# Antibody recognition of an actinomycete carrier protein

A lone histidine, the only one in the target sequence, marks the site addressed by an antibody Fv on a carrier domain-containing protein from Actinomycetes. It sits on a helix among leucines and glutamates, shortly before a loop. All structures and outcomes described here are computed predictions, not measurements.

Target sequence: MYEVLKDILVSELQVREEDVLPTATREEVGLDSLAVLELATALHERLGIEVQDYELLDAGTLADVARLIAERQPGG

Starting binder: VH: DVQLQESGPSLVKPSQTLSLTCSVTGDSISSGPWSWIRKFPGNRLEYMGYVNPWGNTGYNPSLKSRISITRDTSKNQYYLDLNSVTTEDTATYYCANNALVYWGQGTLVTVSA VL: DIVLTQSPATLSVTPGNSVSLSCRASQSVHIILHWYQQKSHESPRLLIKARNRLMSGIPSRFSGSGSGTDFTLSINSVETEDFGMYFCQQSLNGQYTFGGGTKLEIK

In silico complex, binder last:
């Protein structure tokens, strides 16, 4: 799940690949409120995952975001 | 080369269940989310919902009590069931990937007594 | 629900002239607005993603602009193959809605 999140951040939201680390915060990778809406949109389009923008804003690190995404899967 | 093709009845009576199949070739249905869209007479398009690679679904709230989208990965097919149809459900039905890039040809379903 | 209103409903044009099609959203969709073409007896075809990203294989005479609530699809020097229906679509937060369409027809 983290690798899929990394691909979306780099390819869809233009985050620099070197800045995408599991310990990075959304602020450290430049994910403002608009970028978080774009992330939620990409998650739905590419994975069929429904996550609200406020849930993504509340996650501390990219590892936390990946865990949130994984919890929305069967068996997750 | 991804191709989608709808199949099912062209005529359904009111109160019955409208059931359609989408056959996908050139890709596995496990690779991404797949959706149904319909186009009413008068050119109004409506997104109906999706099924994702994990079997979870998301439905248009206006249809939530009547719609079911399921899949059979062994046949590389996914399905639409719309319960309790009325003449207002007469439309051309399309299957598509959830990004709405690859579309089937569409199949007209008429709901009439 | 985010309502997308397209205008005009019908646009008659002589080939070679340029046109602009409007899509107005009932609330901001930021840049998450897409444009489709649908010709008679065909499936919708994605032309432009995220307000201005031209899809591979789409002629450069097509372009998109706008943000928030007001969006425009522009076609420079309309060709006979361009006649048909045009729809805008938004995908903000996975709540997809479509505009009512603009019919582009020969004058």
């Amino acid at each position: 799940m983290y690798e899929v999140l990394k691909d979306i951040l780099v390819s869809e939201l233009q985050v620099r690949e070197e800045d995408v680390l599991p310990t990075a915060t959304r602020e450290e990778v430049g994910l403002d409120s608009l970028a978080v809406l774009e992330l939620a949109t990409a998650l739905h389009e590419r994975l069929g995952i429904e996550v609200q923008d406020y849930e993504l804003l509340d996650a501390g690190t990219l590892a936390d975001v990946a865990r949130l995404i994984a919890e929305r899967q069967p068996g997750g | 080369d991804v191709q989608l093709q709808e199949s099912g009845p062209s005529l359904v009576k009111p109160s019955q269940t409208l059931s359609l199949t989408c056959s996908v070739t050139g890709d596995s249905i496990s690779s991404g989310p797949w959706s149904w869209i319909r186009k009413f007479p008068g050119n109004r398009l409506e997104y109906m919902g999706y099924v994702n690679p994990w079997g979870n679904t998301g439905y248009n709230p206006s249809l939530k009590s009547r719609i079911s989208i399921t899949r059979d990965t062994s046949k590389n097919q996914y399905y639409l069931d719309l319960n309790s149809v009325t003449t207002e459900d007469t439309a051309t039905y399309y299957c598509a990937n959830n990004a709405l890039v690859y579309w089937g040809q569409g199949t007209l379903v008429t709901v009439s007594a | 629900d985010i309502v997308l209103t397209q205008s005009p409903a019908t646009l008659s044009v002589t080939p070679g002239n340029s046109v602009s099609l409007s899509c107005r959203a009932s609330q901001s969709v930021h840049i998450i607005l897409h444009w489709y073409q649908q010709k008679s007896h065909e499936s919708p075809r994605l032309l432009i993603k995220a307000r201005n990203r031209l899809m591979s294989g789409i002629p450069s005479r097509f372009s998109g602009s706008g943000s928030g609530t007001d969006f425009t699809l522009s076609i420079n020097s309309v060709e006979t193959e361009d006649f048909g229906m045009y729809f805008c679509q938004q995908s903000l937060n996975g709540q997809y809605t479509f505009g009512g369409g603009t019919k582009l027809e020969i004058k």

The prefixes H: and L: denote the binder's heavy and light chains, and unprefixed residues belong to the target. Numbering is sequential along each chain rather than following an antibody scheme.

Initially, H:Y50, H:N98 and L:Y96 surround the histidine, H44. The heavy chain also covers L47 and G48, while the light chain follows the helix from L34 to E45.

## Design 1

The form carrying H:W54V, H:N98R, H:A99H and L:N93W is predicted to grip the target far less tightly than the starting binder, which remains the current lead. In CDR-H2, H:W54 lies against M1, L47, I49 and Q73, a surface that valine is probably too small to cover. In CDR-H3, H:N98 hydrogen-bonds to the H44 backbone. The variant cannot be placed reliably, so its contacts are unknown.

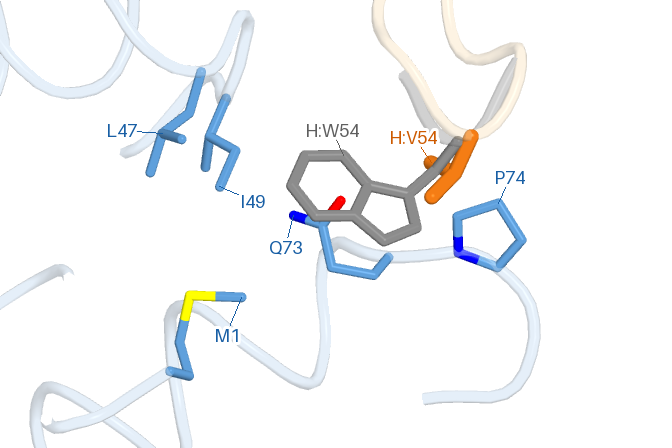
H:W54V is overlaid on the earlier pose near M1, L47, I49 and Q73, with the old side chain gray, the new one orange and target residues blue. Only one of the repeated predictions is pictured each time, with dashes for its possible hydrogen bonds; some don't hold up in repeat predictions, and the text doesn't count them.

## Design 2

For H:N52S, H:N56I and L:I32S, the computed verdict is destabilizing for binding. The CDR-H2 asparagines give up hydrogen bonds to the backbones of G48 and R72. The binder adopts a different pose, in which L:S32 of CDR-L1 bonds to the target's D32, whereas the isoleucine rests on E38 and T41. Losing the backbone anchors may permit this shift.

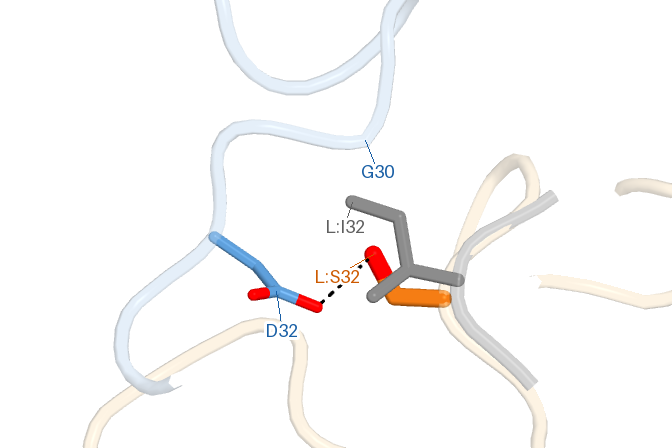
L:I32S is shown near G30 and D32, with the old binder overlaid on the new pose.

## Design 3

One would expect the H:P33V, L:I31H and L:L92I variant to bind more tightly than the current lead. In CDR-L1, L:I31 only grazes E38, whereas histidine hydrogen-bonds to it and packs against both L34 and E38. A ring that donates hydrogen bonds plausibly suits this partly acidic surface, although its effect is not isolated.

H:V33 in CDR-H1 retains L47 and G48 but releases R46, and L:I92 in CDR-L3 stays on L37. Nearby, L:N93 gains bonds to D53 and contact with Q52, while L:S91 loses its bond to E45. All three mutations are carried forward.

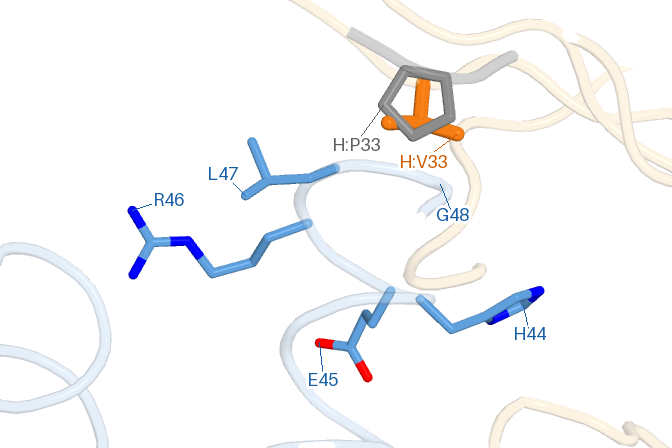
H:P33V is shown beside the target segment from H44 to G48.

## Design 4

Together, H:P53Q, H:N56S, H:V101K and L:H31I appear strongly detrimental to predicted binding. Restoring L:I31 removes the hydrogen bond to E38, and H:S56 rests against P74 without the bond to Q73 that asparagine now makes. These polar losses are the likeliest explanation, since H:Q53 remains peripheral and H:K101 makes no stable contact.

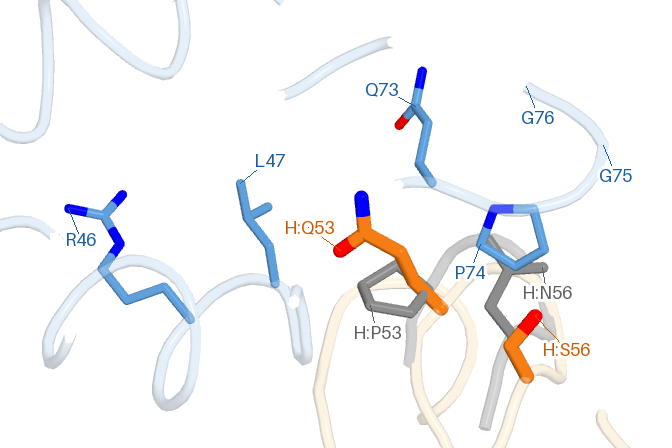
H:N56S and H:P53Q are shown with R46, L47, Q73 and P74.

## Design 5

Combining H:G58N, H:N98R and L:N93H gives a large predicted loss of affinity. H:R98 reaches E45 and forms a salt bridge with E50, but abandons the asparagine's hydrogen bonds to H44. L:H93 keeps a bond to Q52 but none to D53. The contacts of L:Y96 with H44 and H:N56 with Q73 also disappear. The new charge pair apparently cannot repay this wider disruption.

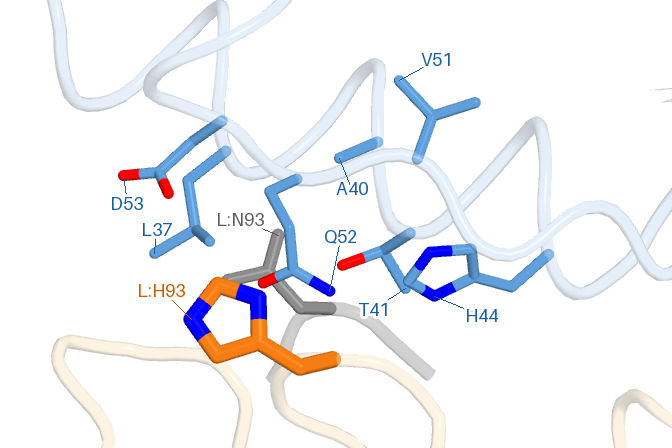
L:N93H is shown among L37, T41, Q52 and D53.

## Design 6

With H:Y50K, H:N52Y, H:G58T and L:I32L, the binder's modelled grip is much weaker. In the current lead, H:Y50 and H:N52 both hydrogen-bond to the backbone of G48. Glycine allows a close approach that a bulky H:Y52 might obstruct, but no dependable pose emerges to test this idea.

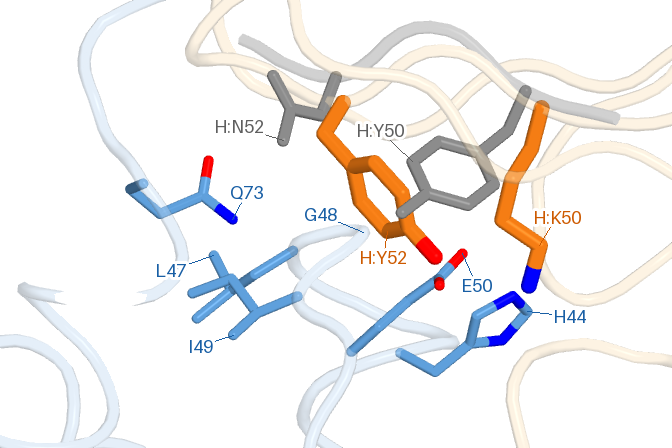
H:N52Y and H:Y50K are superimposed on the earlier pose near H44, G48 and E50.

## Design 7

The set H:N56E, H:N98S, L:S91R and L:G94M is computed to be strongly destabilizing for binding. Before mutation, H:N98 and the backbone of L:G94 both bond to H44, while L:S91 skirts T41. Long side chains in CDR-L3 could crowd this helix, though the variant's placement is uncertain.

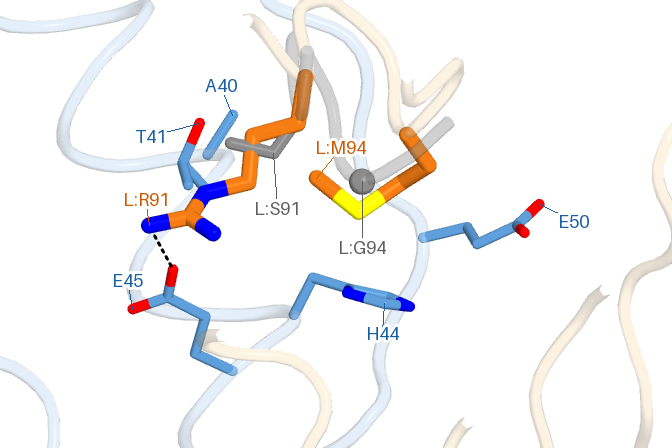
L:G94M and L:S91R are shown with T41, H44, E45 and E50.

## Design 8

The H:P53S, H:G58K and L:H31L variant would be expected to bind far more weakly than the current lead. Its contacts are unresolved, but of the original residues only L:H31 engages the target substantially. Leucine, like isoleucine in design 4, has no side-chain donor for E38, which supports a role for that hydrogen bond.

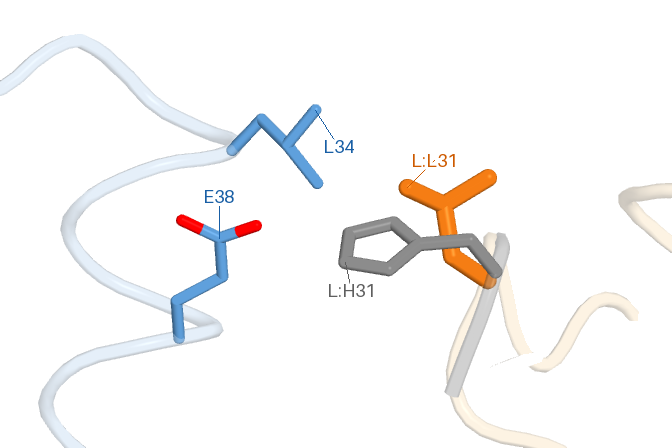
L:H31L is overlaid on the earlier pose beside L34 and E38.

## Design 9

In combination, H:P53K, H:N98D, L:I32N and L:Y96F appear highly detrimental to modelled binding. No trustworthy pose results. Aspartate would remove the amide donor of H:N98 beside H44 and put negative charge near E45, while L:N32 would offer L37 a polar neighbour in place of a hydrophobic one.

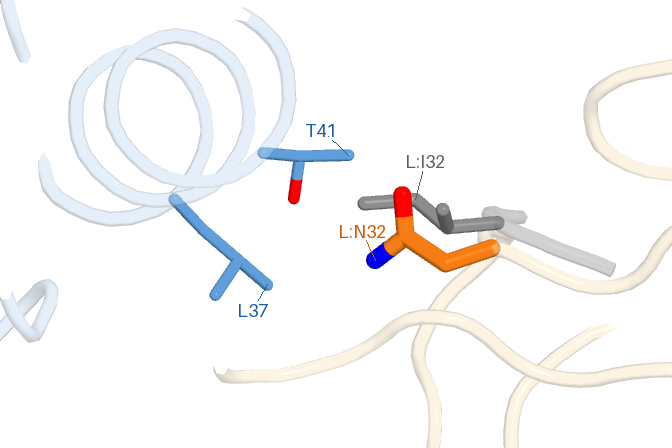
L:I32N is laid over the earlier pose near L37 and T41.

## Design 10

With H:Y50R, H:N56D, L:I32Q and L:S91T, predicted affinity falls sharply. Charged residues replace the tyrosine lying against H44, G48 and E50 and the asparagine bonded to Q73. Burying those charges may be costly, but without a reliable structure the cause remains open.

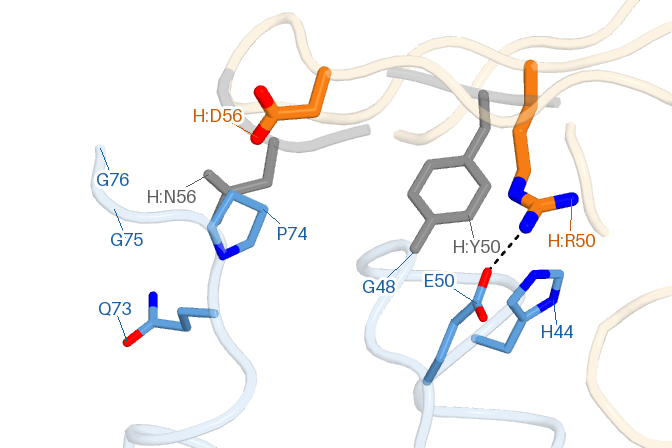
H:Y50R and H:N56D are shown with H44, G48, E50 and Q73.

## Design 11

The form bearing H:Y50L, H:P53L, H:N56G and L:N93L is predicted to grip the target more tightly. H:L50 preserves packing against H44 and G48 without the tyrosine's hydrogen bonds, and H:L53 settles against L47, which proline scarcely reaches. H:G56 surrenders the bond to Q73, but H:N52 gains one to that residue's backbone.

L:L93 exchanges hydrogen bonds to Q52 and D53 for packing against L37 and D53, plus a bond from its own backbone to T41. Better coverage of the target's leucines may outweigh the polar losses, although no single mutation can be credited. All four pass into the current lead.

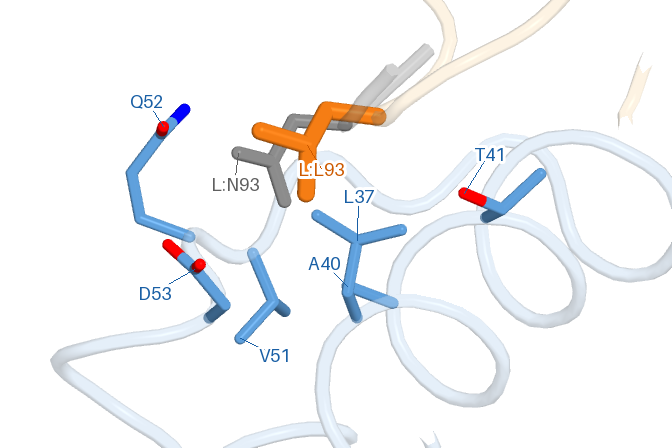
L:N93L is shown among L37, T41, Q52 and D53.

## Design 12

For H:V33I, H:N52H, H:N98R and L:H30R, the prediction is severe destabilization of binding. Both asparagines bond to target backbone, at G48, Q73 and H44, and larger replacements may not fit that geometry. Arginine also introduces charge where L:H30 meets L34 and L37. The resulting arrangement cannot be assigned with confidence.

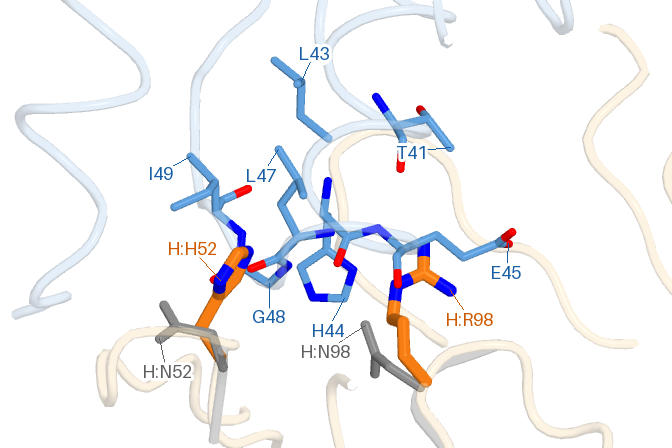
H:N52H and H:N98R are overlaid on the earlier pose around H44, E45 and G48.

## Design 13

One would expect H:N52D, H:L53Y and L:I32F to weaken binding greatly. Unlike H:N52, aspartate cannot donate a side-chain hydrogen bond to backbone carbonyls. The aromatic residues add bulk near L47 and near E38 and T41, respectively. Either effect could matter, and the pose is too uncertain to separate them.

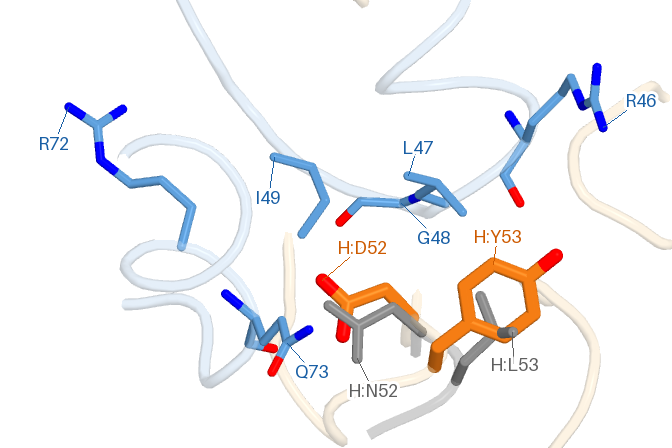
H:N52D and H:L53Y are superimposed on the earlier pose near L47, G48 and Q73.

## Design 14

Jointly, H:W54T, H:N98K, H:A99R and L:Q95Y appear very damaging to predicted binding. As in design 1, the tryptophan covering M1, L47, I49 and Q73 shrinks while CDR-H3 gains bulk, and no credible pose is found. Positive charge might seem suited to E45, which H:A99 contacts, but it does not rescue this combination.

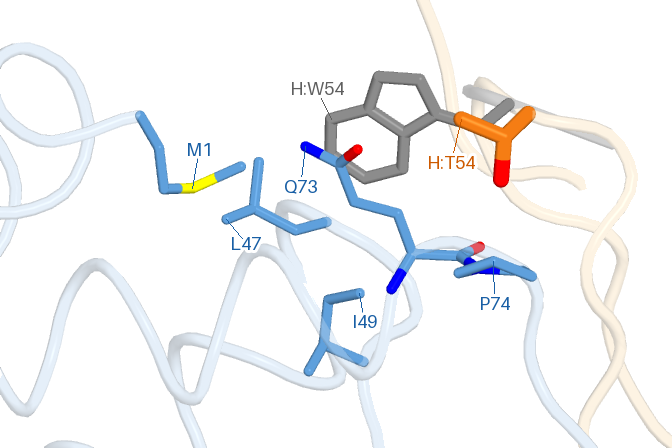
H:W54T is laid over the earlier pose beside M1, L47, I49 and Q73.

## Design 15

The mutations H:L50W, H:N52I, H:A99Y and L:G94Q bring a steep drop in computed affinity. They enlarge residues lying against H44, G48 and E45 and remove the amide that bonds to G48 and Q73. Crowding is plausible, though the new contacts are undetermined.

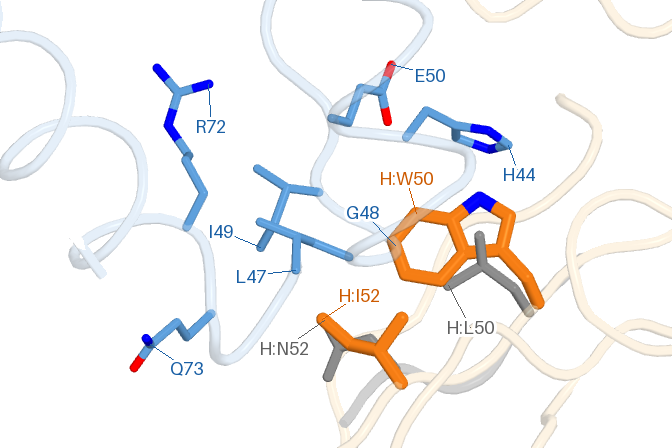
H:N52I and H:L50W are overlaid on the earlier pose near H44, G48 and Q73.

## Design 16

The H:V33I, H:A99L and L:K49L form is modelled as holding the target far less tightly, with no well-defined pose. Leucine cannot reproduce the salt bridge between framework residue L:K49 and E45, and H:L99 would add hydrophobic bulk beside the same carboxylate. H:I33 may also fit less easily than valine against L47 and G48.

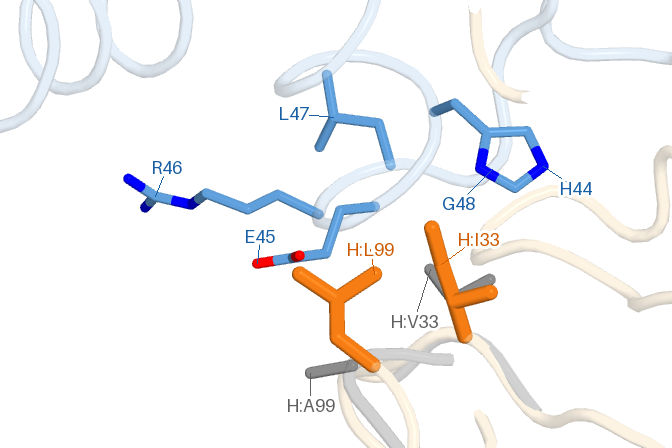
H:V33I and H:A99L are superimposed on the earlier pose beside E45, L47 and G48.

## Design 17

The computed verdict on H:V33H, H:L53I, H:G56E and L:S91A is strongly destabilizing for binding. H:V33 and H:L53 both rest against L47, so reshaping them may spoil that fit, while glutamate adds charge near Q73, P74 and G75. No secure placement is available to distinguish these effects.

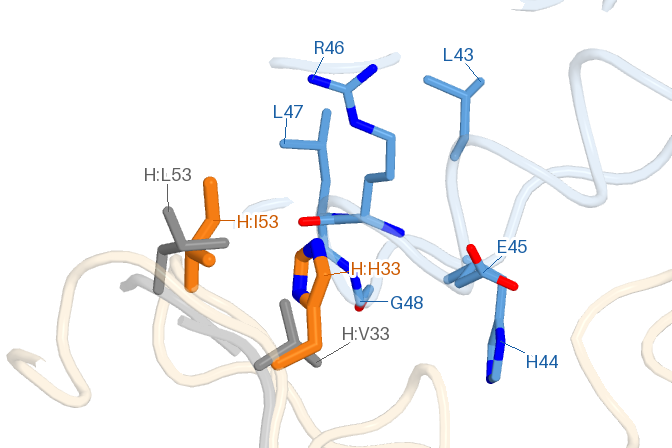
H:V33H and H:L53I are laid over the earlier pose near R46, L47 and G48.

## What the target asks of a binder

Design 11 is the best overall and is predicted to bind far better than the starting antibody. It carries H:P33V, H:Y50L, H:P53L, H:N56G, L:I31H, L:L92I and L:N93L.

Final sequence: VH: DVQLQESGPSLVKPSQTLSLTCSVTGDSISSGVWSWIRKFPGNRLEYMGLVNLWGGTGYNPSLKSRISITRDTSKNQYYLDLNSVTTEDTATYYCANNALVYWGQGTLVTVSA VL: DIVLTQSPATLSVTPGNSVSLSCRASQSVHHILHWYQQKSHESPRLLIKARNRLMSGIPSRFSGSGSGTDFTLSINSVETEDFGMYFCQQSILGQYTFGGGTKLEIK

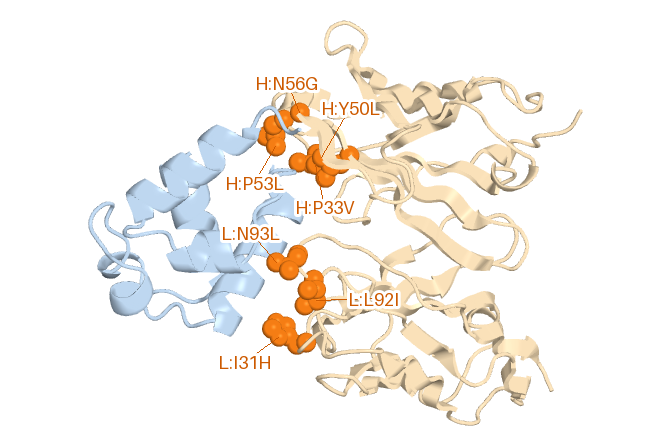
The final complex is shown with the target pale blue, the binder pale orange and side chains that differ from the start as orange spheres.

Because every design changes several residues, the preferences at individual positions are inferences. The predictions favor hydrophobic cover on either side of H44. H:V33, H:L53 and the broad ring of H:W54 gather around L47, while L:I92 and L:L93 join L:H30 over L37. H:L50 and L:Y96 lie against the histidine itself.

They also favor closely matched polar groups: neutral amides at H:N52 and H:N98 for the target backbone, a hydrogen-bonding ring at L:H31 for E38, and a positive charge at L:K49 for E45. H:A99 and L:G94 seem best kept small where they approach the helix.

The changes to avoid are those that recur in designs predicted to be weaker: replacing either anchoring asparagine or L:I32, shrinking H:W54, enlarging H:V33, making L:H31 aliphatic, or adding charge to CDR-H2 and CDR-H3, even when a target glutamate lies within reach.